# Substitutions in a minibinder designed against FliN

The target was FliN, a flagellar motor switch protein from Alphaproteobacteria, and the sequence used may represent only one domain. Its binding site consisted mainly of strands, which offered backbone hydrogen bonds alongside hydrophobic side chains and several acidic ones.

Target sequence: MNSKAIHDVEVEISVVLGKATMPIHQLLKMGRGAVIELDTFVEDPAMVLANNRIIAKGEIVIVDDHVAVSILETVDVNNGPEG

Starting binder, 74 residues: GRERLALEFLRPISELANPPVSITFNVLRVNPDGTAEIQISIRPRRRARDIAGLERLEFSAEEIGARVIPEEDQ

Modelled complex:
């Protein structure tokens, strides 16, 4: 079983946008119109994760009030944070 | 010149659990004053193929808007 070049395997992809601090009860009531200010500046790199492993670094770009991540470089999955 | 990223929820709260793009709040720490430090991630419903070899990954989902705001000083 080789894990190389997994194209059709379902993978959990996530992009870390940043961190925030808020009252716990506010977190439970999040809904439409809620605004979360992140401690991230737009120029900060965004980490793209697959199955909790960093697979790429990107640049956060705001397009018409939508977030986008331009991929700057892929991270070698054999050489990620776990070594 | 620094600009902070802010997220604004554009969809009804009833769609947070299973949207086309899910928002993950990872609680990193709970402070004694009743606040939590959370890490916010977004998760598109996409296969790994959508990222491999792409120059840009876009999350133009209806439930998430993004804004830049000027750095606020207190």
């Amino acid at each position: 079983m080789n894990s190389k070049a997994i194209h059709d395997v379902e993978v959990e992809i996530s992009v870390v946008l940043g961190k925030a601090t808020m009252p716990i009860h506010q977190l439970l009531k999040m809904g439409r119109g809620a605004v979360i200010e992140l401690d991230t500046f737009v120029e900060d790199p965004a980490m793209v994760l697959a199955n909790n492993r960093i697979i790429a670094k990107g640049e956060i770009v705001i397009v018409d009030d939508h977030v986008a991540v331009s991929i700057l470089e892929t991270v070698d999955v054999n050489n990620g944070p776990e070594g | 010149g620094r600009e902070r990223l802010a997220l604004e929820f554009l969809r009804p709260i009833s769609e947070l659990a299973n949207p086309p793009v899910s928002i993950t709040f990872n609680v990193l720490r709970v402070n004694p004053d009743g606040t939590a430090e959370i890490q916010i991630s977004i998760r598109p419903r996409r296969r790994a193929r959508d990222i491999a070899g792409l120059e840009r990954l876009e999350f133009s989902a209806e439930e998430i808007g993004a804004r830049v705001i000027p750095e606020e000083d207190q």

All structures and outcomes were computed rather than measured, with each effect obtained by comparing predicted interfaces. Each candidate was made from the best design so far, called the baseline, and replaced it only if it ranked higher. Target residues are identified as such, and all others belong to the binder.

## Strands 1, 3 and 4 and nearby loops

The first candidate combined Arg4Glu and Pro12Tyr. Arg4, in strand 1, formed a salt bridge with target Asp39 and lay against target Phe41, while loop residue Pro12 grazed target Arg32. The pair seemed to hurt predicted binding. The binder could no longer be placed reliably. Repulsion between Glu4 and target Asp39 was a plausible cause, although neither substitution was tested alone.

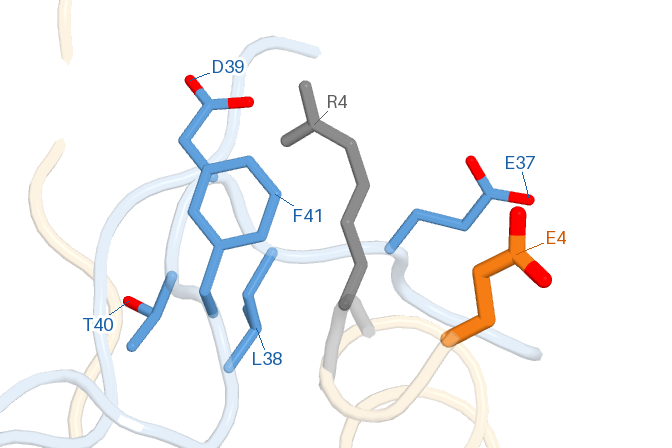
Arg4Glu, overlaid on the earlier pose, with the old side chain in gray, the new one in orange and target residues Glu37 to Phe41 in blue. The close-ups each come from a single predicted structure, whose polar contacts are dashed; the text counts only contacts that most of the models share.

Arg2Lys was next paired with Ser60Pro. Arg2, in the N-terminal loop, contacted target Phe41 and formed a salt bridge with target Glu43, and Ser60 in strand 4 touched target His66. Compared with the baseline, this candidate was predicted to preserve affinity. Lys2 retained the arginine's contacts, and Ala61 took over at target His66, possibly compensating for the contact that Pro60 lacked.

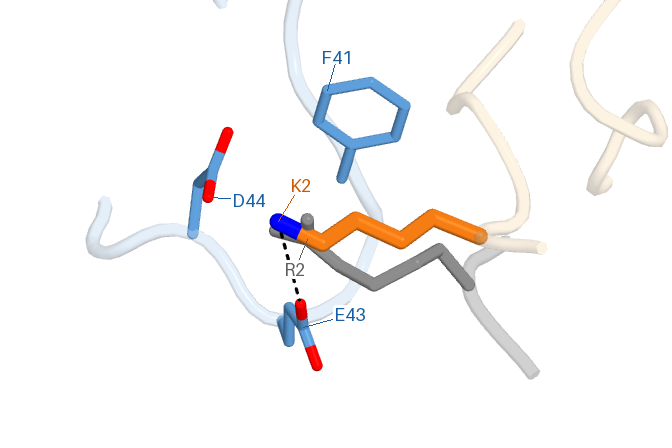
Arg2Lys beside target Phe41, Glu43 and Asp44.

Phe9Gly and Ile38Lys replaced hydrophobic residues in strands 1 and 3. Phe9 rested on target Met30, Ala34 and Ile36, and Ile38 on target Ala20, Met22 and Leu27. With both introduced, modelled affinity fell sharply. No reliable complex emerged. Removing an aromatic ring and placing a charge among nonpolar residues could each have contributed.

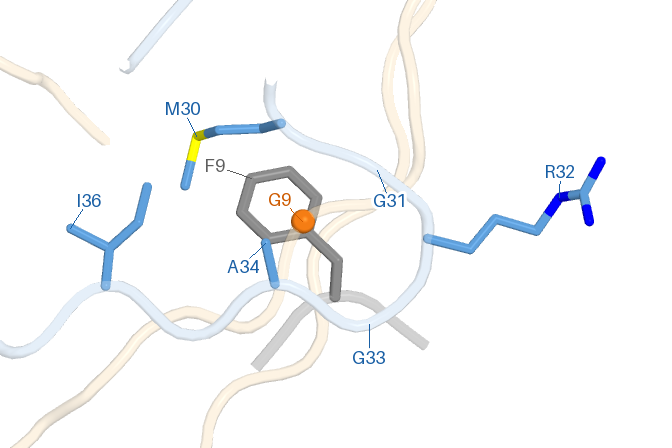
Phe9Gly with target residues including Met30, Ala34 and Ile36.

Another candidate carried Ser41Thr and Ala48Leu. Ser41, in strand 3, only brushed target Ser14 to Leu17, and loop residue Ala48 touched target Ile13. These substitutions seemed not to matter for predicted binding. Thr41 engaged target Val15 and Val16, and Leu48 stayed on target Ile13. Loss of the salt bridge between Arg2 and target Glu43 may have offset the added packing.

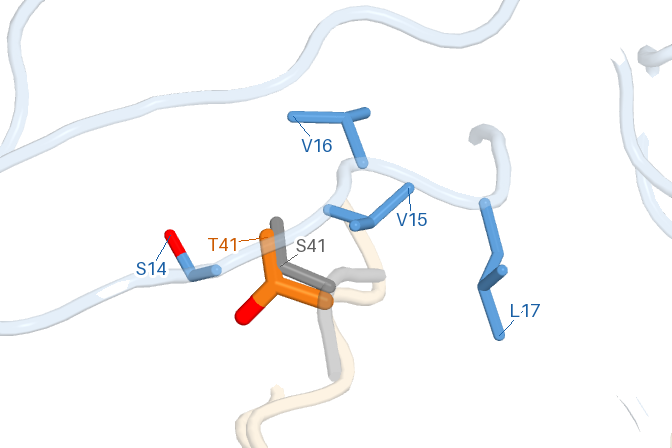
Ser41Thr alongside target Ser14 to Leu17.

Arg2Lys was then tested alone, again replacing the arginine that contacted target Phe41 and Glu43. It was predicted to enhance affinity greatly and entered the baseline. Lys2 stayed on target Phe41 without the salt bridge, while Leu5 gained packing against target Thr40 and Val42, and Ile13 against target Leu27. A better seating of strand 1 may have been responsible. By inference, Ser60Pro had cancelled this benefit earlier.

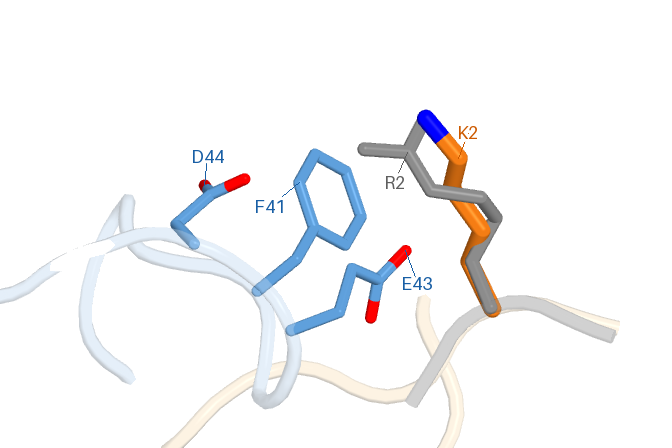
Arg2Lys near target Phe41, Glu43 and Asp44.

Ile13Pro and Ala61Ser both lay in loops. Ile13 contacted target Leu27 and Met30, with a backbone hydrogen bond to the latter, and Ala61 bonded to the backbone of target Asp65. With this pair introduced, computed affinity dropped steeply. Pro13 touched target Met30 and Gly31, Ser61 bonded to target His66, and both original backbone bonds disappeared. Proline's missing amide hydrogen offered one explanation, but the effects were not separated.

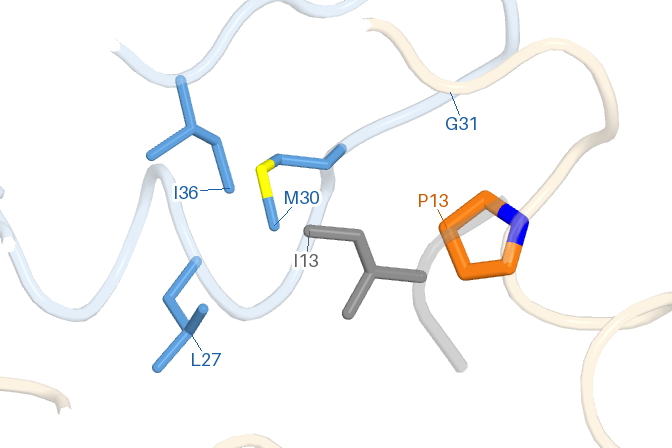
Ile13Pro with target Leu27, Met30, Gly31 and Ile36.

Ser41Ala removed the hydroxyl from the strand 3 residue that skimmed target Ser14 to Leu17. It appeared to make little difference to predicted binding. Ala41 settled against target Val16, and elsewhere a salt bridge to target Glu10 gave way to one with target Asp8. The hydroxyl was probably dispensable.

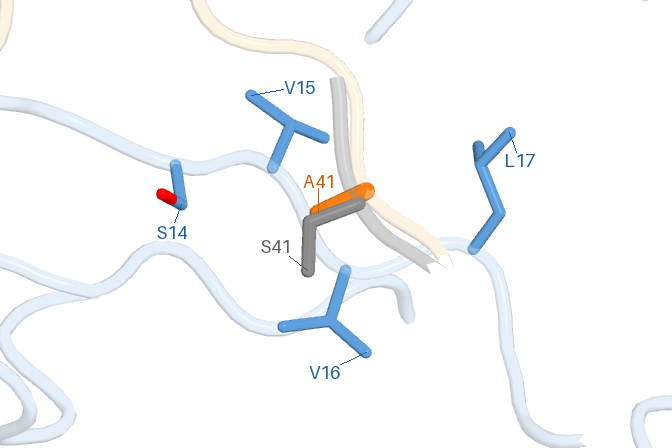
Ser41Ala beside target Ser14 to Leu17.

Glu8Asp was combined with Asp73Thr. Glu8, in strand 1, lay against target Val35, while Asp73 in the C-terminal loop touched target Phe41 and sat near the like charge of target Glu37. Relative to the baseline, the pair was predicted to reduce affinity substantially. Asp8 kept its contact, Thr73 made no stable one, and Arg4 and Leu5 lost packing. Loosening around strand 1 may have outweighed any relief of repulsion.

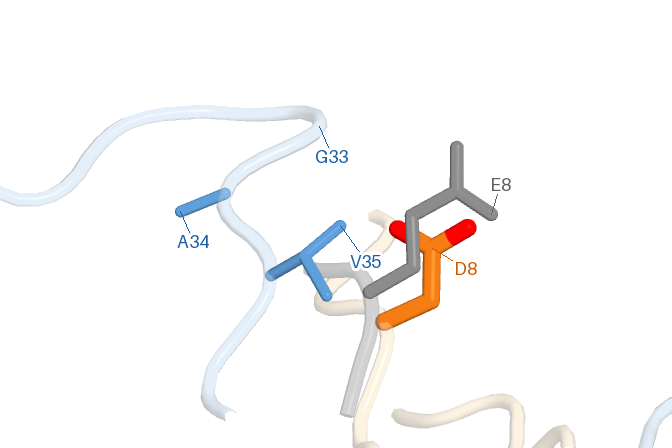
Glu8Asp with target Gly33, Ala34 and Val35.

Ala36Leu enlarged a strand 3 residue that bonded to the backbone of target Met22 and touched target Ile24. With leucine in place, modelled affinity held steady. The contacts were unchanged, suggesting that alanine already supplied what this position needed.

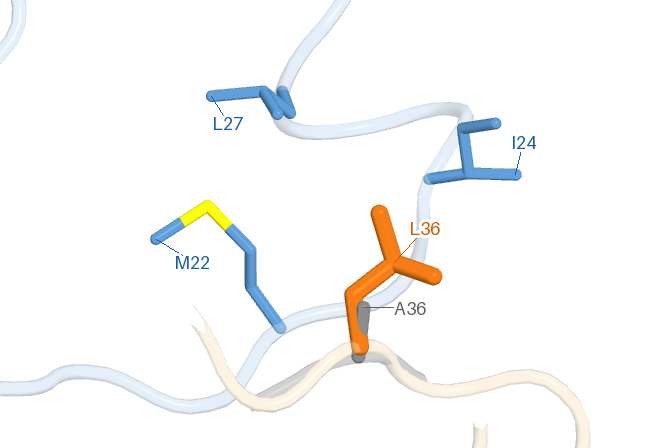
Ala36Leu near target Met22, Ile24 and Leu27.

## Backbone pairing along strands 1 and 3

The next candidate contained Glu3Phe and Arg46Leu. Glu3, in strand 1, paired with the backbone of target Val42, whereas Arg46 in strand 3 had no persistent contact. Together they seemed to help predicted binding, and both were carried forward. Phe3 kept the backbone bond, and Leu46 packed against target Ile13 and bonded to its backbone. Arg49 also paired with target Val9. Extended pairing beyond strand 3 was a likely contributor, though removing a negative charge near an acidic target loop may also have helped.

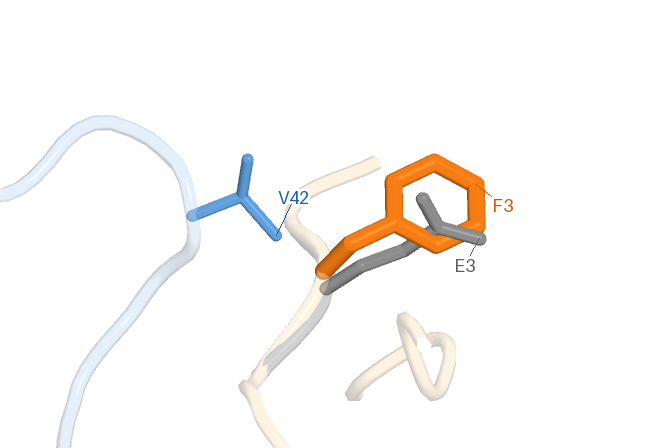
Glu3Phe beside target Val42.

Leu7Asp altered a strand 1 residue that bonded to the backbone of target Ile36. Compared with the baseline, it was predicted to reduce affinity. Asp7 paired with target Ala34 instead, and Phe3 moved from target Val42 to target Leu38, indicating a slipped strand. A carboxylate was probably unsuited to the hydrophobic surface of target Leu17 and Leu38, which Leu7 had occupied in the starting design.

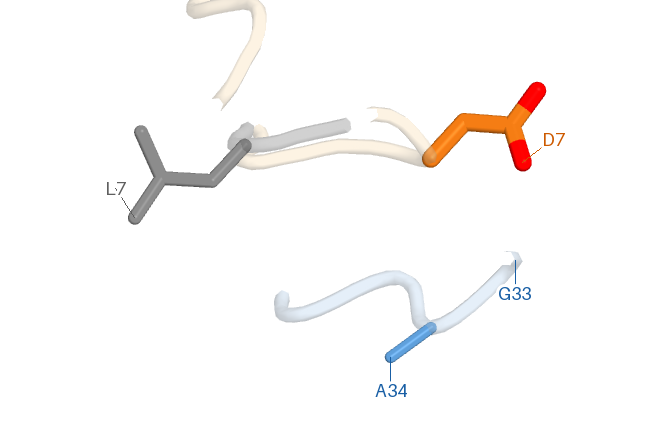
Leu7Asp near target Gly33 and Ala34, with the old binder overlaid on the new pose.

## The central and C-terminal strands

Arg56Trp and Ile69Trp placed large rings in strands 4 and 5. Arg56 contacted target Ala68, and Ile69 lay at the edge of contact with target Ile62. With both introduced, computed affinity was essentially unchanged. Trp56 spanned target Ala68 and Ser70, while Trp69 remained peripheral. Strand 1 slipped here too, so a shift in its pairing was apparently not always costly.

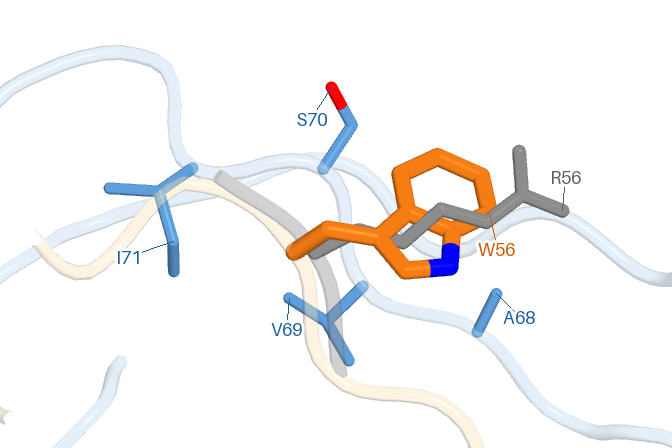
Arg56Trp alongside target Ala68 to Ile71.

Thr35Ile changed a strand 3 residue resting on target Met22 and Pro23. It seemed to weaken predicted binding. Ile35 kept the same partners, so the local contacts did not explain the result. Farther away, Arg4 lost its salt bridge to target Glu37 and its contact with target Phe41, which may have mattered.

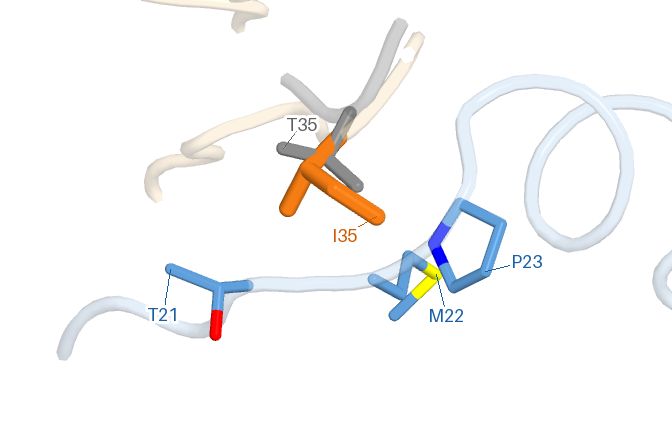
Thr35Ile with target Thr21, Met22 and Pro23.

Arg45Lys was tested with Val68Tyr. Arg45, in strand 3, formed a salt bridge with target Glu12, and Val68 in strand 5 sat against target Ile62 and Val67. The pair was predicted to reduce affinity far below that of the baseline. Lys45 held no stable contact, while Tyr68 touched target Val42 and Ile62 and bonded to the backbone of target Asp65. Strand 1 also changed its pairing. The lost salt bridge, crowding by tyrosine, or both could have been responsible.

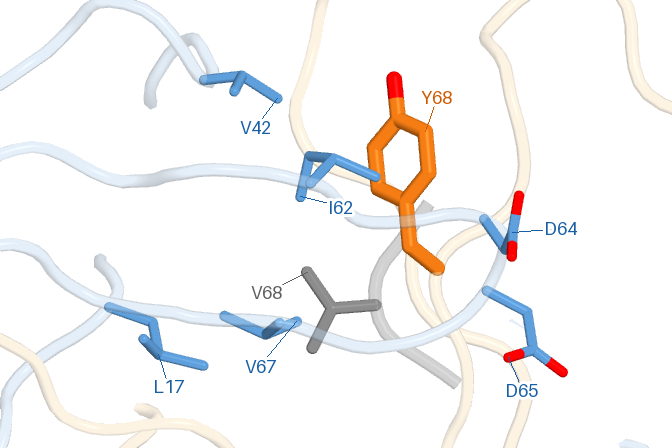
Val68Tyr among target residues including Val42, Ile62, Asp65 and Val67.

Leu54Val shortened a loop residue in marginal contact with target Ile71. With valine introduced, modelled affinity fell. Val54 remained just as marginal, but Phe3 and Leu5 lost backbone bonds to target Val42 and Thr40, respectively. The contacts did not reveal how the effect reached strand 1.

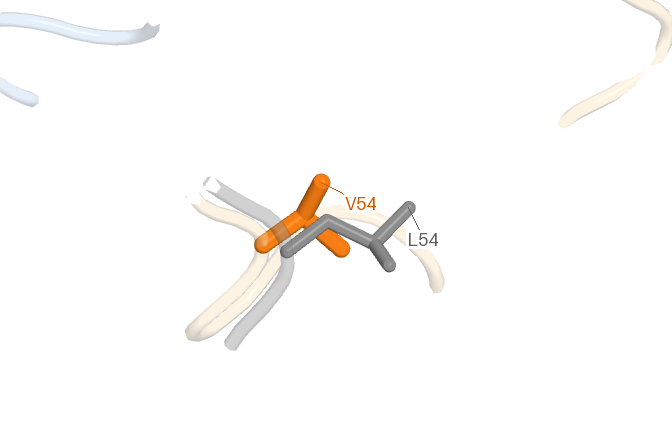
Leu54Val, with no target residue close enough to be drawn.

Pro44Ala was combined with Glu71Val. Pro44, in strand 3, leaned on target Ile13, and Glu71 in strand 5 lay near the similarly charged target Glu37. The pair appeared to help predicted binding and joined the baseline. Ala44 formed a backbone hydrogen bond with target Ile13, and Val71 only grazed target Glu37. Restoring an amide hydrogen within a strand and removing charge repulsion were both plausible benefits, though neither was isolated.

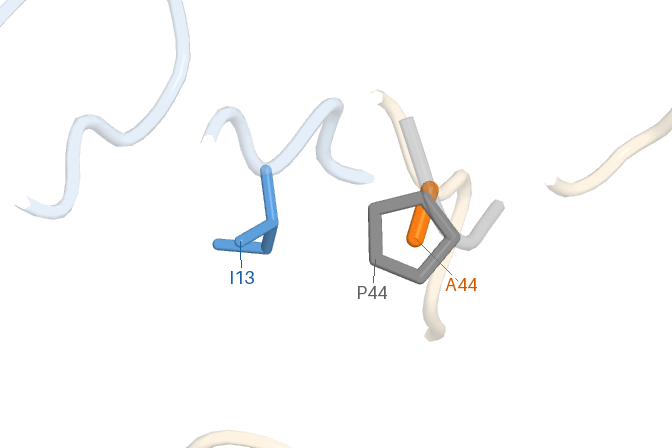
Pro44Ala beside target Ile13.

## The hydrophobic face of strand 1

Leu5Arg and Phe9Leu changed side chains on the same face of strand 1. Leu5 contacted target Thr40, Val42 and Ile60, and Phe9 lay on target Ile36. Compared with the baseline, the candidate was predicted to preserve affinity, and it was not adopted. Arg5 packed against target Leu38, Val42 and Ile60 and added hydrogen bonds to the backbone of target Leu17, Val42 and Asp44. Leu9 touched target Met30, Gly31 and Ala34. Both kept their backbone pairing, and arginine's long aliphatic stem probably stood in for leucine.

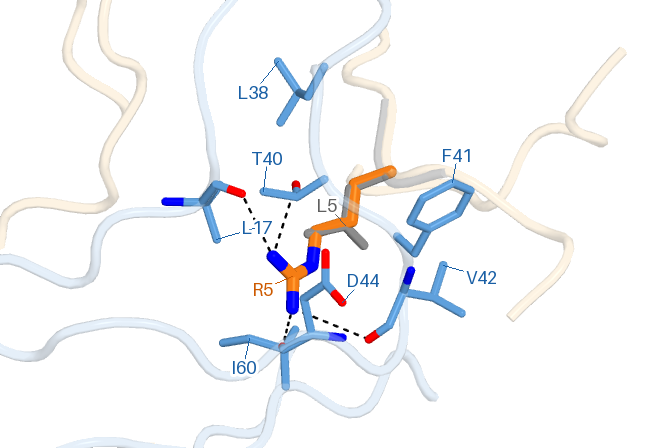
Leu5Arg among target residues including Leu17, Leu38, Val42, Asp44 and Ile60.

## The whole interface

The best design carried Arg2Lys, Glu3Phe, Pro44Ala, Arg46Leu and Glu71Val, and was predicted to bind far better than the starting binder.

Final sequence: GKFRLALEFLRPISELANPPVSITFNVLRVNPDGTAEIQISIRARLRARDIAGLERLEFSAEEIGARVIPVEDQ

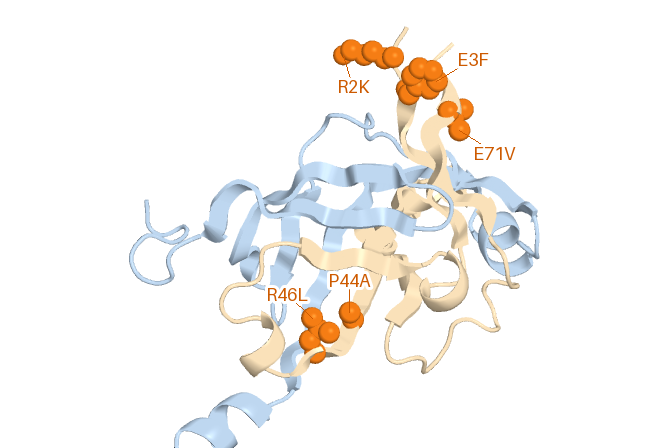
The final complex, with the target in pale blue, the binder in pale orange and the substituted side chains as orange spheres.

The predictions favored a binder that paired its backbone with the strands of FliN. Binder residues 3 to 9 ran along target Val42 to Gly33, residues 34 to 49 along target Ile24 to His7, and residues 55 to 61 along target Ile71 to Asp65. Hydrophobic side chains at positions 7, 9, 13, 38, 40, 42, 46, 59 and 68 supplied packing. Lysine was preferred to arginine at position 2, the only gain traced to a single substitution. Paired changes supported phenylalanine at 3 with leucine at 46, and alanine at 44 with an uncharged residue at 71. Positions 36 and 41 tolerated modest changes, and arginine at 5 was accepted alongside leucine at 9.

The predictions argued against aspartate at 7, isoleucine at 35 and valine at 54. Less certainly, because they were tested only in pairs, they disfavored glutamate at 4, glycine at 9, lysine at 38, proline at 13 or 60, and the combinations Glu8Asp with Asp73Thr and Arg45Lys with Val68Tyr. Overall, they favored continuous strand pairing, nonpolar side chains against the target's hydrophobic surfaces, and less negative charge near target Glu37 and Asp39.